A lone tryptophan, carried on a loop, was the most distinctive residue of the binding site on this target, an NADPH-dependent FMN reductase-like domain-containing protein from Saccharopolyspora. The binder was a helical minibinder of 67 residues. Every structure here was modelled, and every effect on binding was predicted from those models rather than measured.

Target sequence: MAEFAVLTGHLDRRSRPGAISRTLAAELRDRGAEVTEIAVGALPHSTLMARDHRHPAVLRTQRVLTGVEAAAVVLPRYEPHGSAPLRSWLAMLPAEALRGKSVLPLGLGTVRSQATGLGAQLCSGIALPPVFLYDDWFAPDRDWEPNSRAFALLRQAAAALAASALPESAAA

Starting binder: SRETAELDAELTALIAAAATQVMRDRLRFLRGLLREYAPYPRQARRIRGLIRKHLAEYKRYVARLRR

Folding the sequences together gives this model.
Amino acid sequence: MAEFAVLTGHLDRRSRPGAISRTLAAELRDRGAEVTEIAVGALPHSTLMARDHRHPAVLRTQRVLTGVEAAAVVLPRYEPHGSAPLRSWLAMLPAEALRGKSVLPLGLGTVRSQATGLGAQLCSGIALPPVFLYDDWFAPDRDWEPNSRAFALLRQAAAALAASALPESAAA
Amino acid sequence: SRETAELDAELTALIAAAATQVMRDRLRFLRGLLREYAPYPRQARRIRGLIRKHLAEYKRYVARLRR
């Protein structure tokens, strides 16, 4: 059974990144995977700014990442290189945490040029081809439910991520 | 809304006063969220509450550094 993590940097799970995370996780779980969704932006920001790698919540979330076979990272447009909380959290990771693991970058924004360089800021792991989703594909009055285009891309992303976690006995 | 404009102005002033790039990046992240959700009144109200919670923490962090 493959284990995955989905990382977001948003403050609120009721958001476009939250909807991406929920949808991707559901599609991976439909394939028999175990998925942990980590909302890094909900961690204490003072802890992230101080790089307090010993804080229990930071350790707990990073321990999840160490145990997974592959990860997805949602990188919203408010930052050129992703969310500031997420960047701080990633910078505290042990160098080997993502070594040999596939990492799927998912971008979110308003124009295609925002997809340029997506995932280049992930300093370890094996970057899969990034997926880019548009802000207006998510319905704010329906808890940011993705439209059919966003869903189709997220279903394909789940398939690609699942395929990249091969084989469980050898890759570990 | 008036609350969104007031919070945006507060965040802008804090960004200008921030001592480090890490602080500025964090405050810019919060201001970016505020601006993104401003057109959606229900979501804007919720995000303002979350931003204020994190700002209170930010201010405590800055106060501790000055000791």

The binder met the target with helices 2 and 3. Its R26 and F29 lay against a surface formed by target L11, H45, M49, A84 and P85, while its Y37, Y40 and Q43 gathered around that tryptophan, W144. Each candidate was made from the best design so far, which I'll call the template.

With F29Q and I51V, the binder was predicted to bind far less tightly, and it could not be placed reliably on the target. F29, on helix 2, had nestled among target G9, L11, H45, Y78, S83 and P85, whereas I51, on helix 3, only grazed target L11. Trading a well-surrounded aromatic ring for a polar amide was the likelier cause, although the edits were not separated.

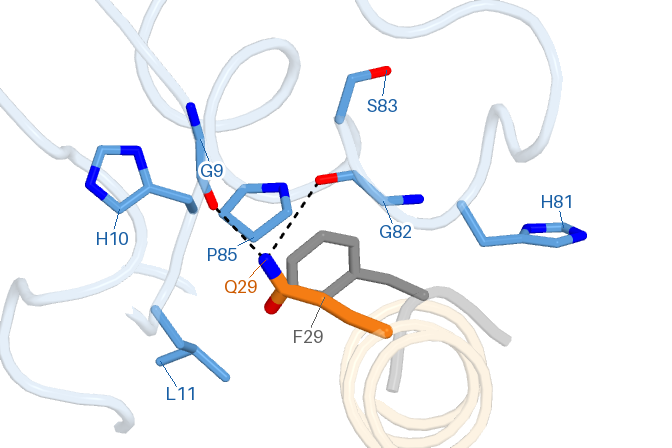
Binder F29Q near target G9, L11, S83 and P85, with the old side chain gray, the new one orange and target residues blue. Throughout, dashed lines are the polar contacts of just the one model drawn; only those that persist from model to model count as bonds in the text.

Introducing Y37R and Q43V gave a large decline in predicted binding, again without a dependable pose. Binder Y37 had hydrogen-bonded to target H10, binder Q43 to the backbone of target P140, and both had leaned on target W144. An arginine close to target R16 may have been repelled, or losing both side chains at once may have cost too much.

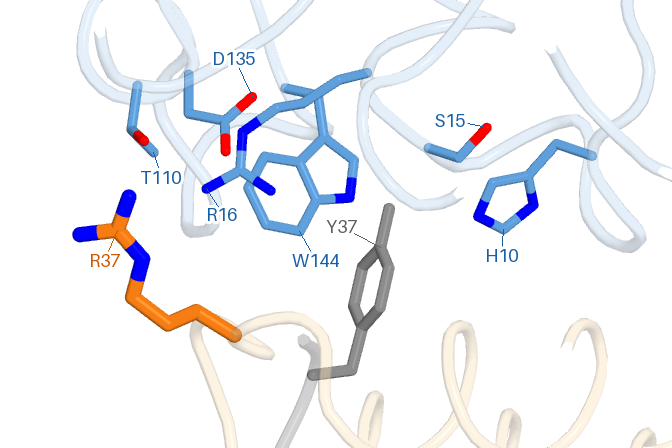
Binder Y37R, laid onto the template's pose, near target H10, R16 and W144.

When R26Q and E57K were present, the binder's modelled hold loosened. On helix 2, Q26 kept the arginine's hydrogen bonds to target S88 and the A84 backbone but no longer reached H45 or P85. On helix 3, E57 had hydrogen-bonded to target S46 and the backbone of H45 and S46, which lysine failed to do. A carboxylate can accept bonds from backbone amides and a lysine cannot, so this plausibly contributed.

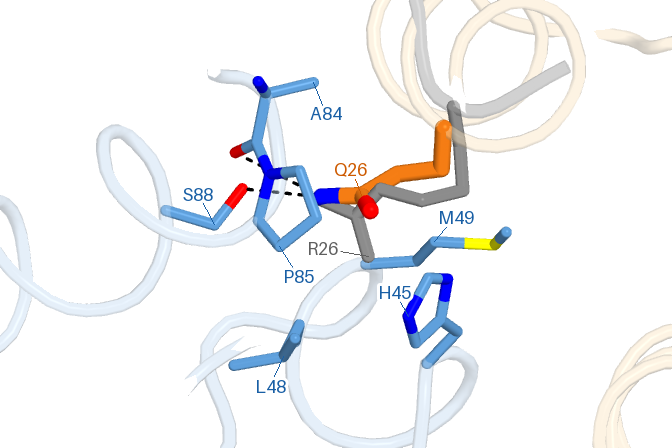
Binder R26Q among target H45, M49, A84, P85 and S88.

With D25F and E57T, the binder appeared in the model to bind less tightly. Its D25, on helix 2, had only skimmed target E79, A84 and R87, and F25 settled against target R51 in a different overall pose. Binder T57 made no lasting contact, probably being too short to reach the glutamate's partners. Either edit could have driven the shift.

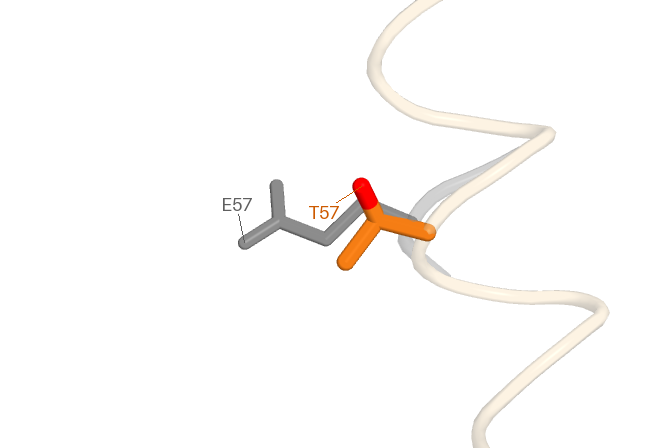
Binder E57T, with the old binder laid onto the new pose and no target residue near enough to draw.

Introducing H54Y and R64Y, both on helix 3, brought a steep decline in computed binding. Y54 rested on target L11 and H45 as the histidine had, and Y64 gave up a faint contact with target S46. Elsewhere, binder R26 lost its hydrogen bonds to target A84 and S88 while gaining one to H45, and binder E36 gained one to target Y78. These exchanges did not explain so large a drop.

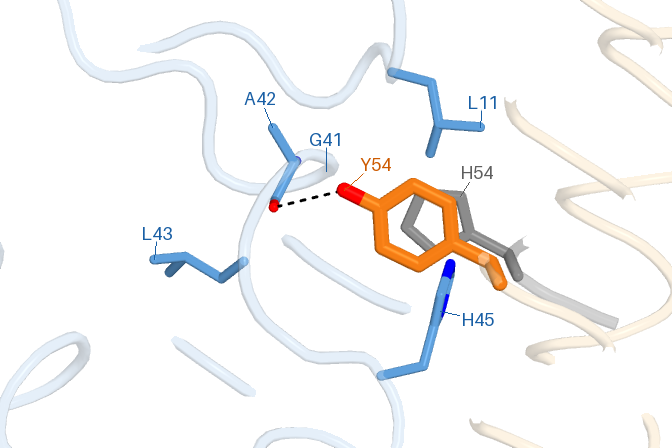
Binder H54Y beside target L11, A42 and H45.

Once R26M was present, the binder's predicted hold tightened. Methionine gave up the arginine's hydrogen bonds but stayed against target H45, M49, A84 and P85. Binder M23 and L30 gained contact with target M49 and H45 respectively, though binder F29 left target Y78. This largely nonpolar patch probably suited a hydrophobic side chain better than a charged one, which is costly to strip of water. This candidate became the template.

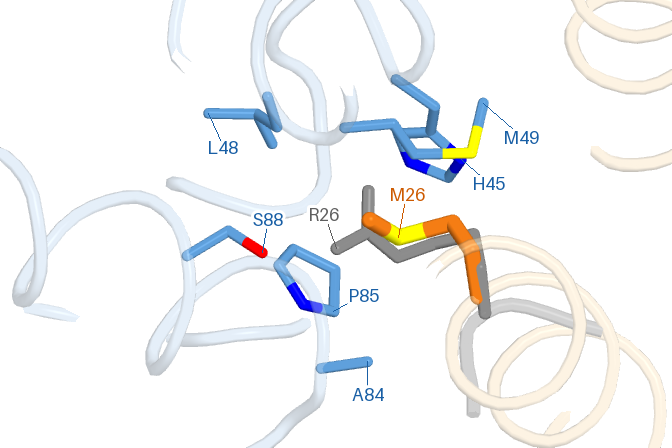
Binder R26M against target H45, M49, A84 and P85.

With M23Q, the binder was expected to bind about as tightly as before. M23, on helix 2, had rested on target M49, and glutamine hardly reached it. That recently gained contact therefore seemed to be worth little, and the template kept M23.

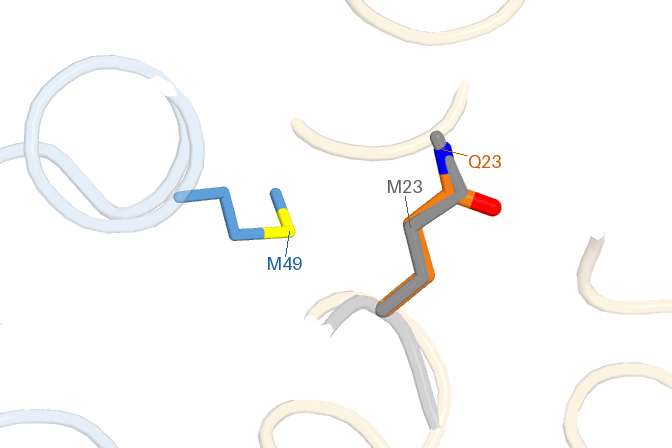
Binder M23Q next to target M49.

Introducing M26W and E57M produced a decline in predicted binding. W26 kept the methionine's partners and added target L48, but M57 made no stable contact where the glutamate had been hydrogen-bonded. Binder M23, L30 and Y40 also lost their respective contacts with target M49, H45 and R16. The missing carboxylate, the bulk of the indole, or both could have been responsible.

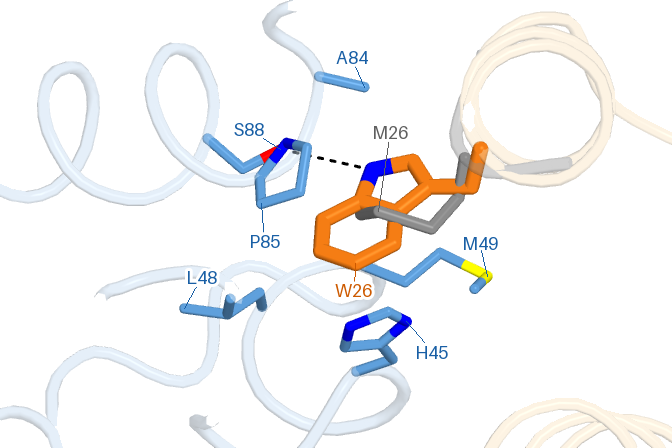
Binder M26W among target H45, L48, M49, A84 and P85.

When L33E and R35M were present on helix 2, the modelled hold stayed about level. L33 had lain against target H10 and L11, while E33 stayed on L11 and hydrogen-bonded to its backbone and to target Y78. Position 35 had little contact to lose. Among other shifts, binder E36 gained a salt bridge to target R77, and binder Q43 lost its bond to target P140. Gains and losses may have cancelled, and neither edit was kept.

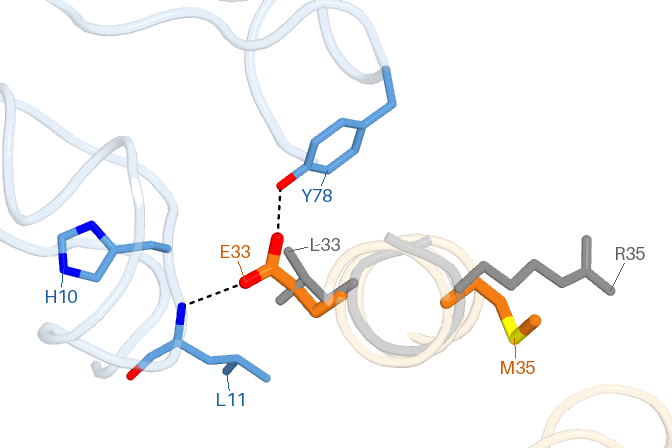
Binder L33E and R35M near target H10, L11 and Y78.

With M26F and H54Y, the binder was predicted to bind more tightly. F26 covered the same target residues as methionine and extended to L48 and S88. Y54 kept target A42 and H45, added L11, and hydrogen-bonded to the A42 backbone. Binder E57 also engaged target H45 and S46 more fully, although binder M23 and L30 slipped off target M49 and H45.

The rings probably filled this surface better, but neither edit could be credited alone. H54Y had earlier been part of a large predicted loss, so its value may have depended on the surrounding residues, or R64Y may have caused that loss. Both M26F and H54Y went into the template.

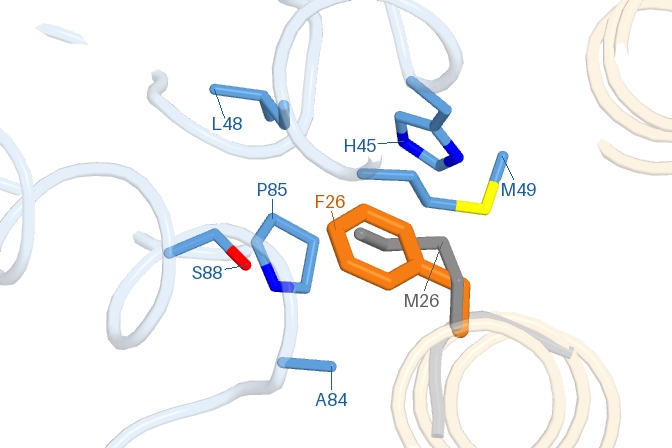
Binder M26F among target H45, L48, M49, A84, P85 and S88.

Introducing E36L and E57R led to a large decline in computed binding, and no trustworthy pose remained. Leucine removed the salt bridge from binder E36, on helix 2, to target R16. Arginine put a positive hydrogen-bond donor where binder E57 had bonded to target H45 and S46. Losing polar anchors on both helices was a reasonable explanation, with the share of each unknown.

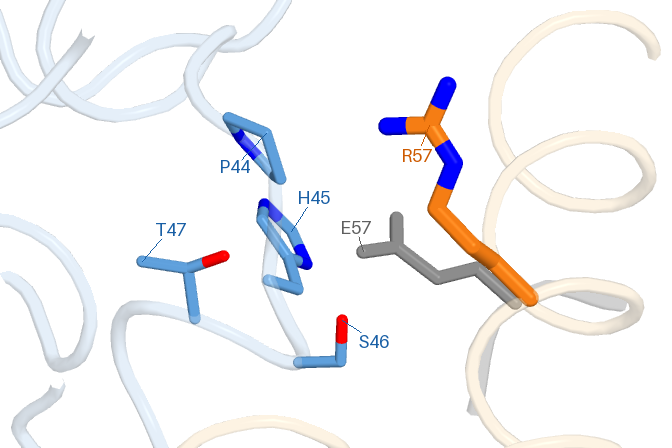
Binder E57R, laid onto the template's pose, near target P44, H45, S46 and T47.

When Y37D was present, the predicted hold remained much the same. The tyrosine had touched target H10 and W144 and hydrogen-bonded to H10 and the R16 backbone, whereas aspartate merely brushed R16 and W144. Binder F29 and L30 also lost target L11, and binder Y40 lost its bond to target R16. The contacts did not explain why this cost so little. The template was unchanged.

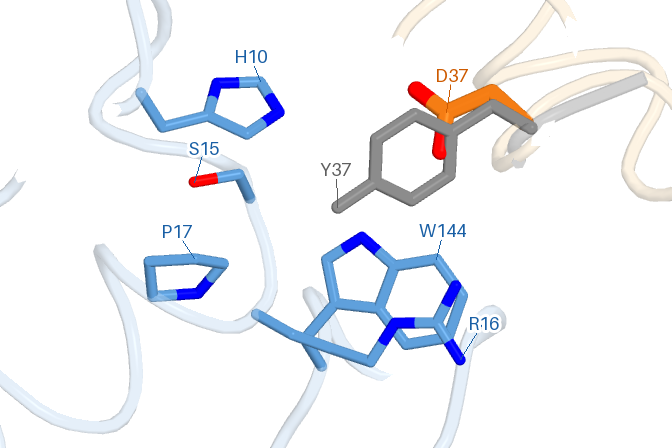
Binder Y37D near target H10, R16 and W144.

With V22I and R64L, the modelled binder appeared to bind just about as tightly. I22, on helix 2, sat against target M49 as valine had, so the extra carbon seemed to add nothing. L64 dropped only a glancing contact with target S46, suggesting that the arginine was dispensable. Neither edit was carried forward.

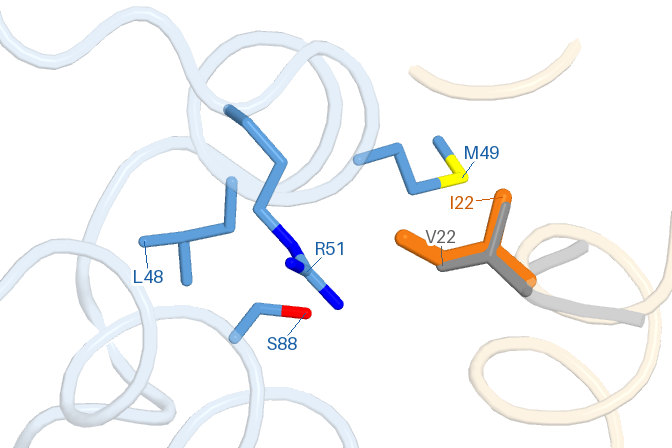
Binder V22I near target L48, M49, R51 and S88.

Introducing Y37L gave no real shift in predicted binding, and it was not kept. Leucine stayed against target W144 but made none of the tyrosine's hydrogen bonds. Together with Y37D, this suggested a tolerant position, so the earlier loss with Y37R and Q43V more likely came from the arginine, the valine or their combination than from simply removing the ring.

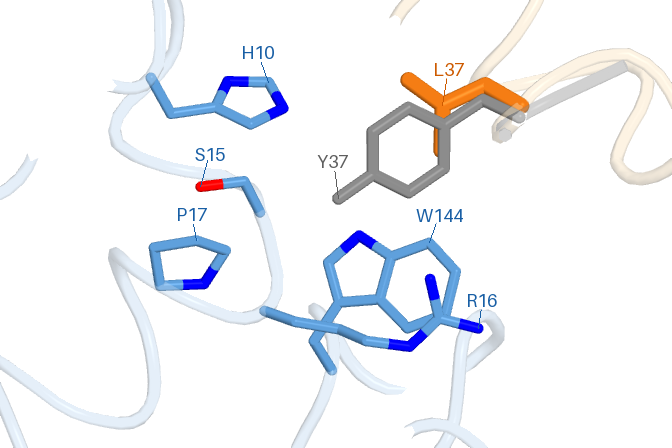
Binder Y37L near target H10, R16 and W144.

Once L30I was present, the binder's computed hold loosened. On helix 2, isoleucine kept the leucine's contact with target L11 and added H45, but binder Y54 no longer lay against target A42. Isoleucine branches closer to the backbone, and that shape may have nudged the tyrosine out of place. The template kept L30.

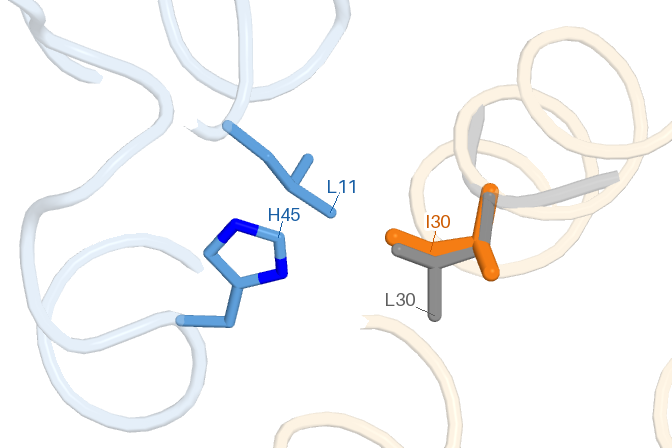
Binder L30I beside target L11 and H45.

With A5E, the binder was predicted to bind about as tightly as the template. Position 5 lay on helix 1, and neither side chain made lasting contact with the target, which presumably explained why the added charge mattered little. The edit was not kept.

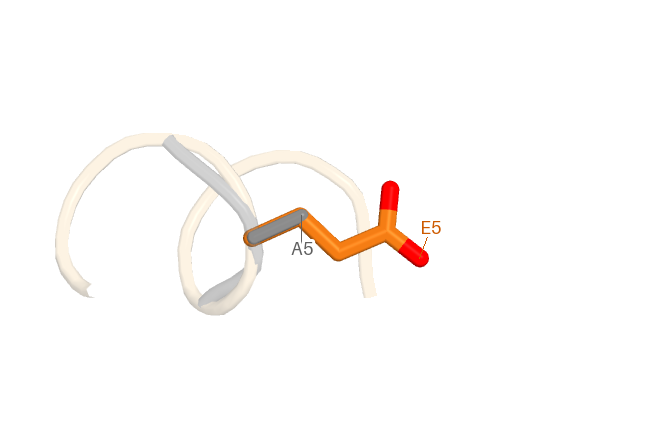
Binder A5E, with no target residue near enough to draw.

The best design overall was the candidate that added M26F and H54Y to the R26M template. It differed from the starting binder by R26F and H54Y, its predicted binding was far better, and its interface was modelled with confidence.

Final binder: SRETAELDAELTALIAAAATQVMRDFLRFLRGLLREYAPYPRQARRIRGLIRKYLAEYKRYVARLRR

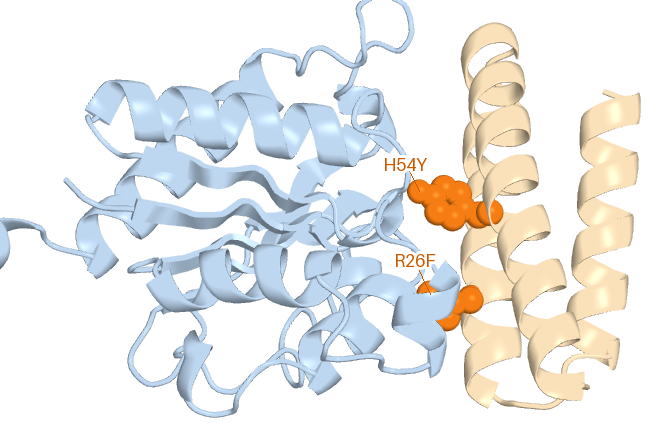
The whole final complex, with the target pale blue, the binder pale orange and the side chains changed by R26F and H54Y as orange spheres.

For this target, the predictions favored a hydrophobic center with polar anchors around it. Binder position 26 preferred methionine to arginine against target H45, M49, A84 and P85, and the best combination paired F26 with Y54, which reached target L11 and A42. Beside them, the favored design kept F29 and L30 against target L11. It also kept binder E57 for the target's H45 and S46 backbone, and binder E36 for target R16. Every candidate that replaced E57 fared worse, although F29, E36 and E57 were only ever changed alongside another edit.

Binder positions 5, 22, 23, 33 and 35 tolerated what was tried, as did 37 with aspartate or leucine and 64 with leucine, all without predicted gain. The clearest things to avoid were arginine at 26 and isoleucine at 30. On the weaker evidence of paired edits, the predictions also argued against a polar residue at 29, removing the acidic anchors, and combining Y37R with Q43V or H54Y with R64Y.